The target is an N-acetyltransferase from Actinomycetes.

Target sequence: MVTLDSWSEQDFTLLEGCNTPEMTAHLGGPETPAKLRERQQRYVENAFTGEMFVIVTDDGDRAGLVGYWEHTEAAEMVWETGWAILPEFQGRGLATAAVHEVAKVAAAAGRHSTLHAYPGVTNTASNALCRKAGFVLLGDRDFEYPKGHWMRCNDWCLELSAPRH

Starting minibinder sequence: DEEIRRVLKVLALFLRRARREPTSPEVEKEALRYLASRFPAIGVSEEEFIEIVKEQYEKYGREFTPKLLDLAVKAFDEQ

Folding the sequences together gives this model.
Amino acid sequence: MVTLDSWSEQDFTLLEGCNTPEMTAHLGGPETPAKLRERQQRYVENAFTGEMFVIVTDDGDRAGLVGYWEHTEAAEMVWETGWAILPEFQGRGLATAAVHEVAKVAAAAGRHSTLHAYPGVTNTASNALCRKAGFVLLGDRDFEYPKGHWMRCNDWCLELSAPRH
Amino acid sequence: DEEIRRVLKVLALFLRRARREPTSPEVEKEALRYLASRFPAIGVSEEEFIEIVKEQYEKYGREFTPKLLDLAVKAFDEQ
Repeated sequence: MVTLDSWSEQDFTLLEGCNTPEMTAHLGGPETPAKLRERQQRYVENAFTGEMFVIVTDDGDRAGLVGYWEHTEAAEMVWETGWAILPEFQGRGLATAAVHEVAKVAAAAGRHSTLHAYPGVTNTASNALCRKAGFVLLGDRDFEYPKGHWMRCNDWCLELSAPRH
Repeated sequence: DEEIRRVLKVLALFLRRARREPTSPEVEKEALRYLASRFPAIGVSEEEFIEIVKEQYEKYGREFTPKLLDLAVKAFDEQ
């Protein structure tokens, strides 16, 4: 079981811990320290089209990150999700649990009815997670991330529940 | 009705992508299995499911072939 906490000033070390060559191999490598500080500020201020959360374990450990934000897919605005788990917390099912929790948050936000993940086609762990979490594969496409870096990614889609009335 | 629209959005996204980029038969089969798994829970019969799939494919310029019909029927029967 996991809880999602709002991102705060104390969480920069989590960004640093996720910014290793190993953890960013599927994303074109680590960000520079300046880029990482910009990212921290965006998360603290919610200066983007969604929300970023810290993944908190039952023991209170801040084990990773997960969020949702707007993305255009096939001429429609959709929710996109992404996650990272610190190495010492990997292999415990935390990412799958966090994705389910953020899907509930995205559904409650109500503006879009699908949630998408775009792991690289060679990212075996992330693709297996999407399938286990109930996403359906819609195909693959070229994806630019970060700016100037193109890679081939799968488009995994999860149908979100309608908001309660 | 709103649930049908939400499930159909997944198919619409698949079909829009398929117009621009070739898709494997396995991805198409999985998309149909997803739809078949969702529609009975919201009261859609096999006949209604087949009609809906046909209408959506035609809406996006895709032929509803006998082979596709067989895939849709098999996906529904597996539920």

Every structure and binding outcome here is computed from predicted interfaces, and none is measured.

What does E2→D + Y34→Q, in the binder's first and second helices, do to the starting design, our initial reference?

Result: the variant is a far poorer predicted binder, with no reliable placement on the target. Binder E2 only grazes target A162, whereas Y34 rests against target V136 and hydrogen-bonds to E159. Losing that ring is the likelier cause, though the edits are not separated here.

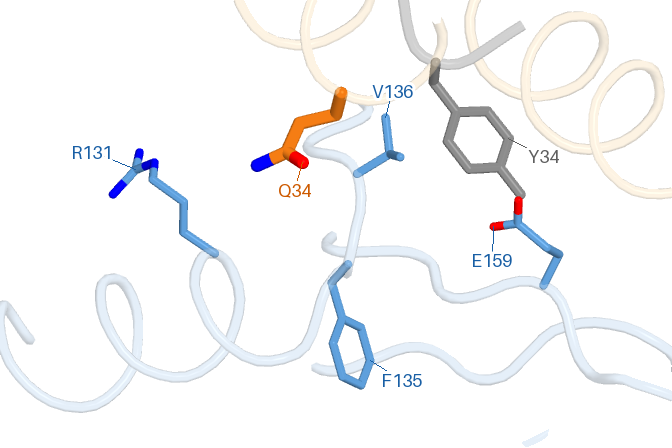
Y34→Q near target V136 and E159, with the old side chain gray, the new one orange and target residues blue. In every panel, a dashed line is a polar contact in that particular model; the text goes by what most predictions agree on, which may be fewer bonds.

How does R6→K + R38→K, one edit in each of those helices, fare?

Result: it is predicted to weaken binding greatly, leaving the binder's position uncertain. In the reference, R6 touches target S113 and A162 and hydrogen-bonds to the L160 backbone, while R38 forms a salt bridge with target E159. Lysine keeps the charge but has less reach and fewer hydrogen-bond donors, which could matter at either site.

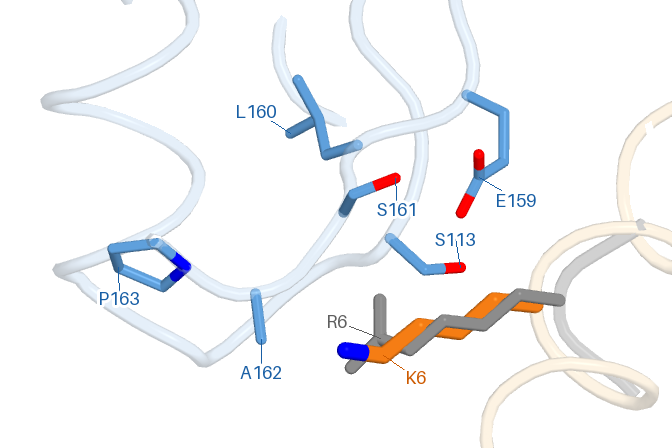
R6→K beside target S113, L160 and A162.

What happens with E2→D + R16→F, both in helix 1?

Result: predicted binding is much weaker, and no convincing complex forms. Binder R16 lies against target A74, hydrogen-bonds to its backbone and pairs with E76. Phenylalanine can make neither polar interaction, which plausibly explains the loss, although E2→D accompanies it.

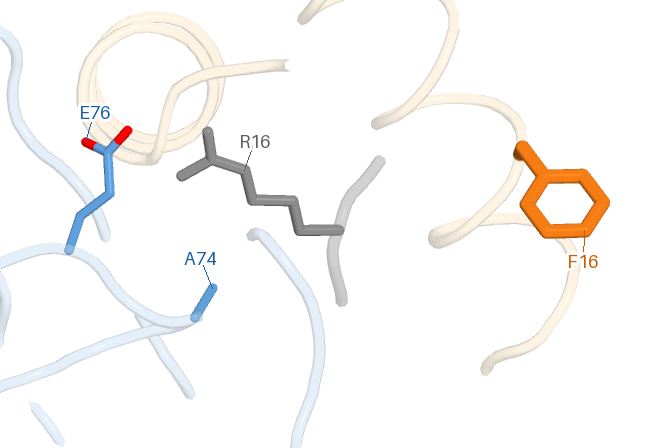
R16→F near target A74 and E76, with the variant laid onto the reference's pose.

What about R17→H + A31→Y, in helices 1 and 2?

Result: this pair is predicted to strengthen binding and becomes the reference. Binder R17 had salt bridges to target E73 and D155, but also sat near the positive R141. H17 gives up those bridges, contacts G139 and D140, and keeps a hydrogen bond to the D140 backbone. Where A31 scarcely reached target V136, Y31 covers both V136 and L138.

Added hydrophobic contact and less repulsion at position 17 could both help, but neither edit can claim the gain alone. There are apparent costs too: binder K9 loses its bridge to target E76, and binder R20 now lies near R141.

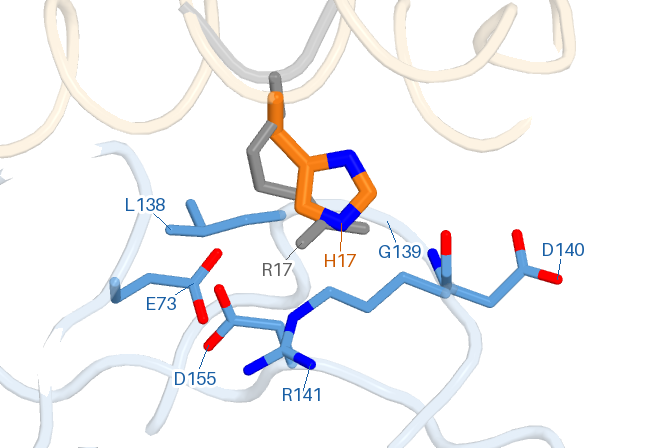
R17→H among target E73, G139, D140, R141 and D155.

What follows from H17→K + E21→P, in helix 1 and the loop after it?

Result: the variant is a much poorer predicted binder and has no dependable pose. Lysine replaces the ring that contacts target G139 and D140, and would return a positive charge to the vicinity of R141. Proline removes binder E21's salt bridge to target R152 and restricts the loop. Either could be responsible.

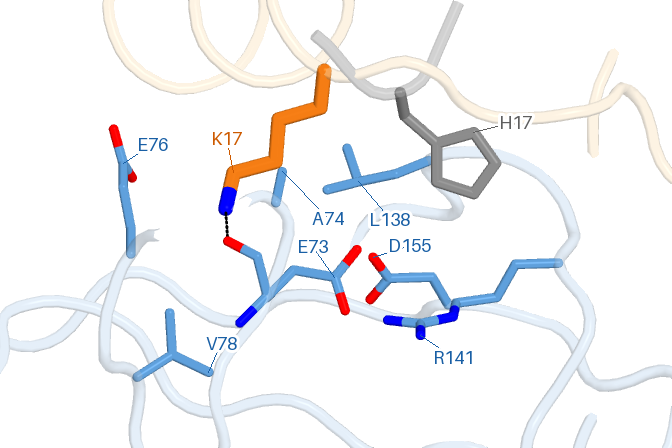
H17→K near target E73, L138, R141 and D155.

How does the single edit Y31→R in helix 2 compare?

Result: it is predicted to weaken binding sharply, and the docking becomes unreliable. Binder Y31 covers target V136 and L138. Since the starting design docks with alanine here, losing the ring may be only part of the problem: a charged group probably suits this hydrophobic patch badly.

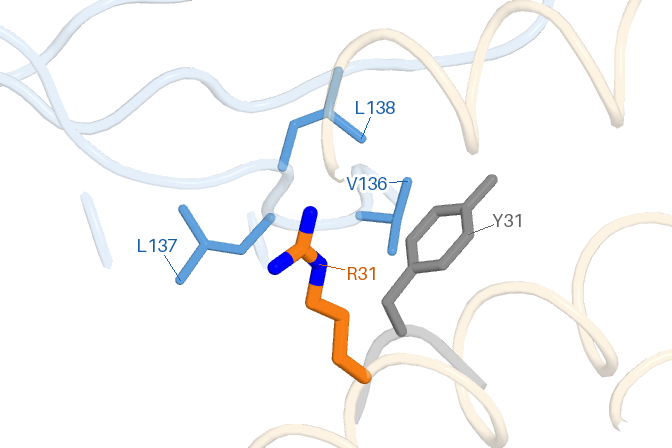
Y31→R beside target V136, L137 and L138, superimposed on the reference's pose.

What does R20→E do at the end of helix 1?

Result: predicted binding falls steeply, with no well-defined complex. Binder R20 sits near target R141, so reversing its charge might look attractive. But it also forms a salt bridge with target E73, and glutamate would turn that attraction into repulsion. The E73 pairing appears to matter more.

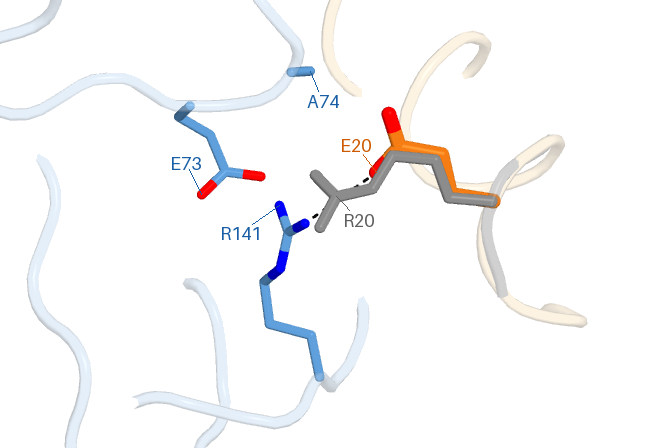
R20→E near target E73 and R141.

Next, what about L13→Y + E21→N, in helix 1 and the loop?

Result: this is a far poorer predicted binder, which the model cannot place with confidence. Binder L13 nestles against target E76 and T114, where tyrosine may be too bulky. Asparagine cannot reproduce E21's salt bridge to target R152, so there are two possible causes.

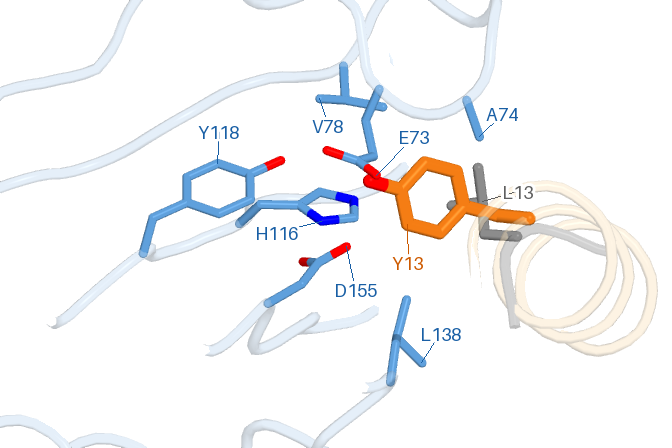
L13→Y near target E73, V78, H116 and L138, overlaid on the reference's pose.

What is the effect of R16→K in helix 1?

Result: it is predicted to weaken binding greatly, leaving no trustworthy pose. Binder R16 contacts target A74 and pairs with E76. Lysine could in principle do both, so the contacts do not explain so large a drop.

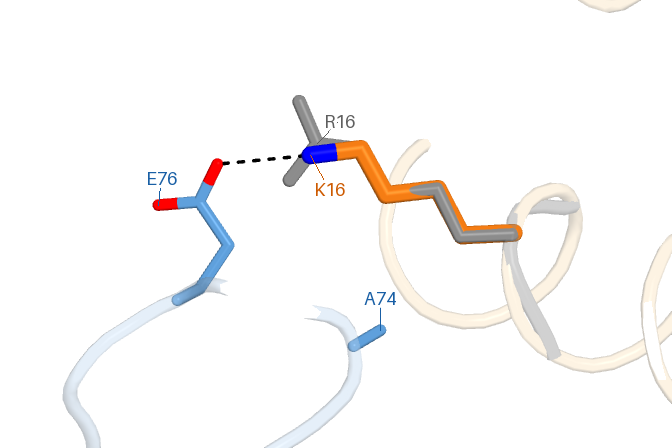
R16→K beside target A74 and E76.

How does K9→R + F14→W, both in helix 1, turn out?

Result: predicted binding is far weaker, and the binder finds no secure position. Its K9 only brushes target E76 and S113, while F14 rests on target L138. Both replacements are larger. Tryptophan may crowd the L138 contact, but the arginine cannot be ruled out.

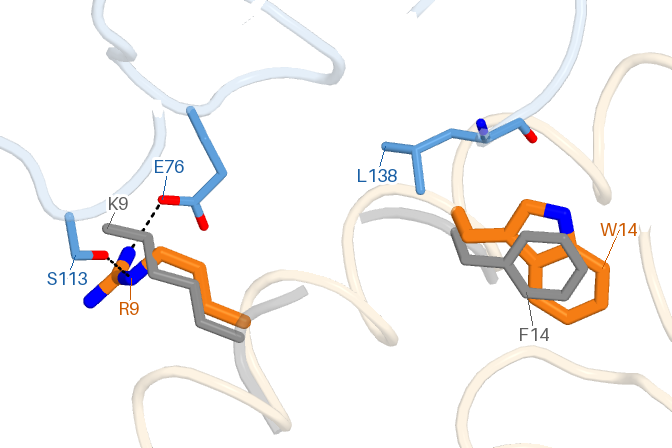
K9→R + F14→W with target E76, S113 and L138.

What does the loop edit E21→H do?

Result: it makes a much poorer predicted binder, with an uncertain pose. Mostly neutral histidine cannot replace binder E21's salt bridge to target R152. This isolated edit suggests that losing the acid also contributed to the drops with proline and asparagine.

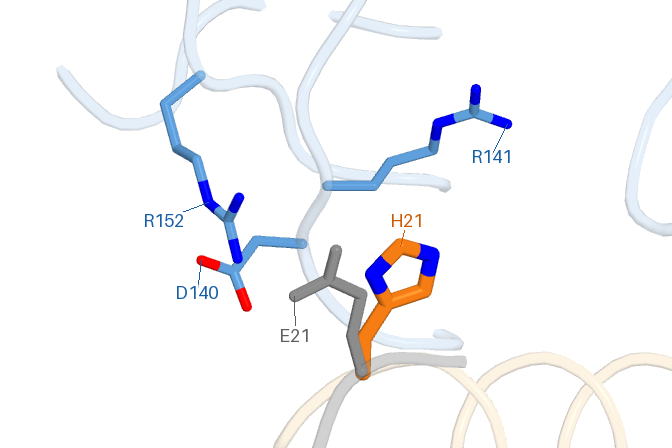
E21→H near target D140, R141 and R152.

And R6→G + R38→E, in helices 1 and 2?

Result: the pair is predicted to weaken binding severely, and no credible docking emerges. Glycine removes the side chain touching target A162 and tends to destabilize helices. Glutamate at binder position 38 replaces a salt bridge to target E159 with opposing negative charges. Their separate effects are unknown.

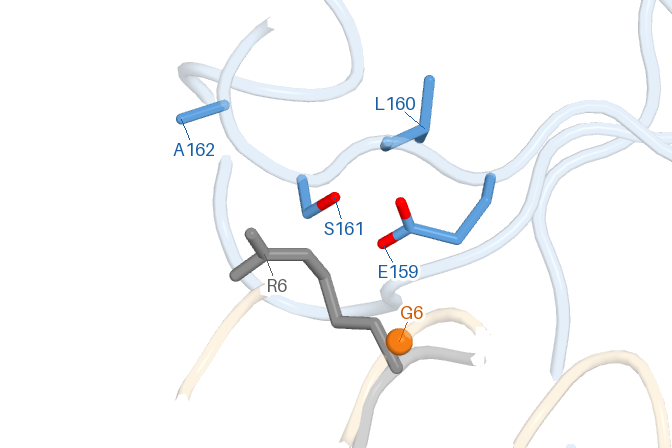
R6→G beside target E159, L160, S161 and A162.

How does V27→T in helix 2 fare?

Result: it is a poorer predicted binder, and its placement is doubtful. Binder V27 leans on target L137. Threonine has nearly the same shape but trades a methyl for a hydroxyl, suggesting that this contact favors a nonpolar surface.

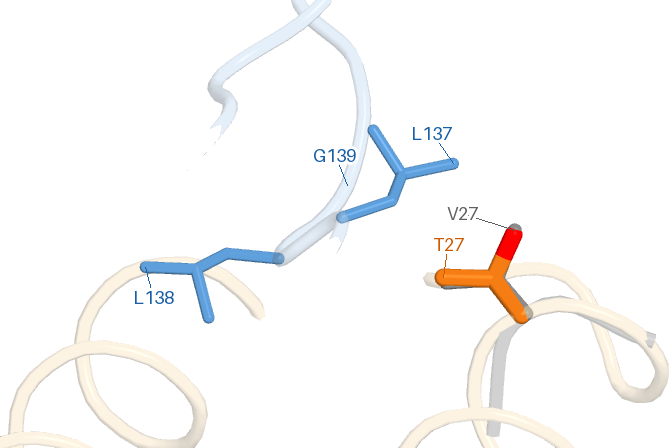
V27→T next to target L137, L138 and G139.

What happens with R16→K + K29→E, in helices 1 and 2?

Result: the combination is predicted to strengthen binding and becomes the reference. Binder K16 keeps arginine's contact with target A74 and bridge to E76. Position 29 has no lasting target contact before or after, but neighboring E30 gains a salt bridge to target R131, and binder R6 now touches target S113.

R16→K alone did far worse on the same reference, so K29→E makes the difference in this pairing. It may act indirectly, through overall charge or helix positioning, and it is not tested alone.

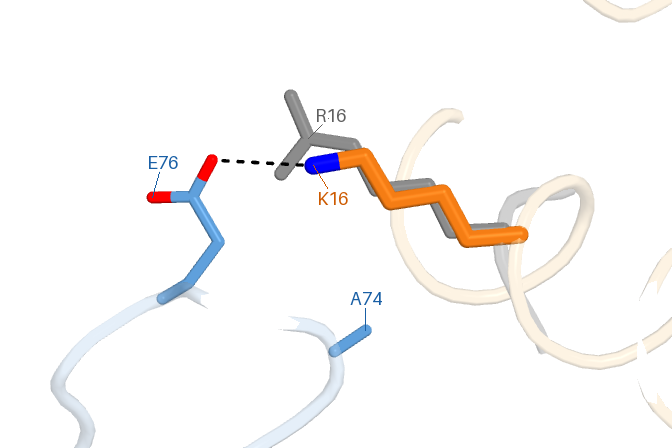
R16→K with target A74 and E76.

What does E2→D do by itself, at the start of helix 1?

Result: predicted binding is essentially unchanged, and the reference stays. Neither acid keeps steady contact with the target. Although the background has changed, this points to Y34→Q and R16→F as the likelier causes of the earlier losses involving E2→D.

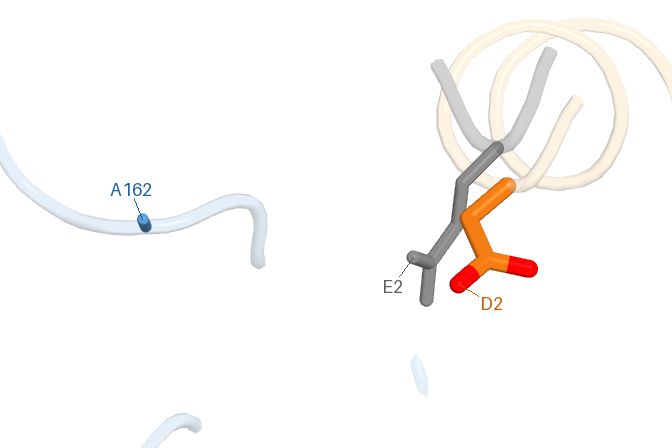
E2→D near target A162.

What about R6→T in helix 1?

Result: this variant is a better predicted binder and becomes the reference. Binder T6 keeps arginine's contact with target S113 and adds one with E159, while binder K9 gains contact with target T114. A compact side chain may let the helix settle more closely. Arginine is evidently dispensable here, which casts suspicion on the R38 edits that accompanied R6→K and R6→G.

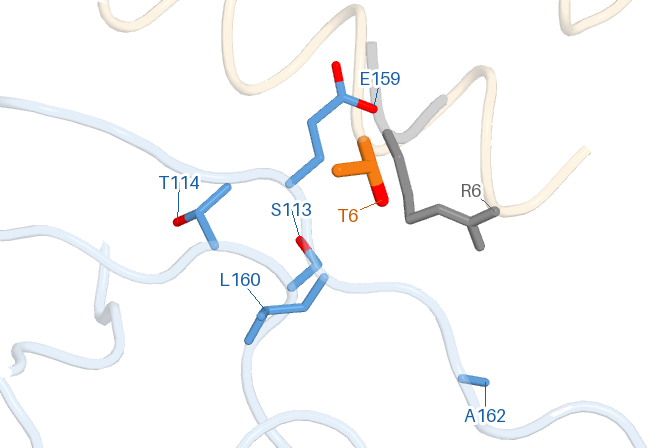
R6→T among target S113, T114 and E159.

How does the loop edit E21→H fare on this reference?

Result: it is predicted to weaken binding, and E21 stays. Histidine touches target R141 instead of bridging to R152. Binder H17 shifts toward target G139 and D140, losing its hydrogen bond to E73 and contact with R141, and binder L13 loses contact with target L138. The drop is smaller than before, but again suggests that the acid anchors the loop.

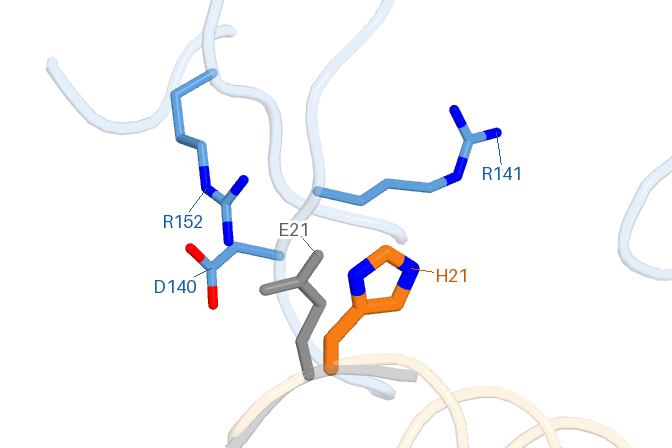
E21→H beside target D140, R141 and R152.

The best design overall carries R6→T + R16→K + R17→H + K29→E + A31→Y. It is a far better predicted binder than the starting design, with a confidently modelled interface.

Final sequence: DEEIRTVLKVLALFLKHARREPTSPEVEEEYLRYLASRFPAIGVSEEEFIEIVKEQYEKYGREFTPKLLDLAVKAFDEQ

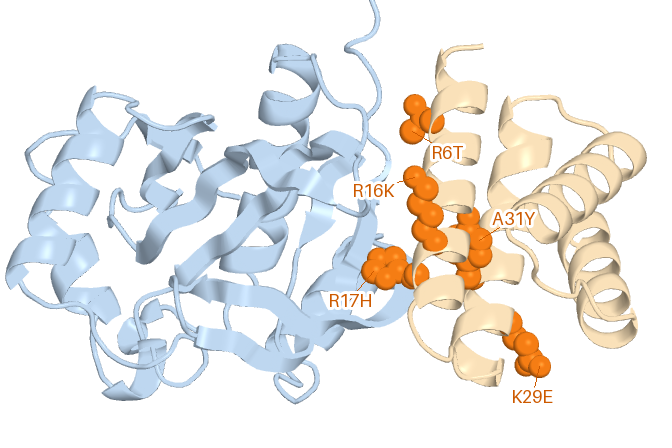
The final complex, with the target pale blue, the binder pale orange and side chains that differ from the start as orange spheres.

For this target, the predictions favor hydrophobic cover over the strand from V136 to L138, supplied by binder L13, F14, V27, Y31 and Y34, with V10 against target C157. They disfavor a hydroxyl at binder position 27 and arginine at 31. Enlarging 13 or 14 and removing the ring at 34 also look risky, though these were tested only in paired edits.

Around that patch, the predictions favor matched charges: binder K16 with target E76, R20 with E73, E21 with R152, E30 with R131 and R38 with E159. The evidence is most direct for keeping position 20 positive and 21 acidic. Lysine at 16 is favored only alongside E29, which makes no steady target contact itself.

The predictions also favor compact threonine at binder position 6, against target S113 and E159. Histidine at 17, which arrived together with Y31, hydrogen-bonds to target E73 and D155 in the final model without placing a full positive charge beside R141.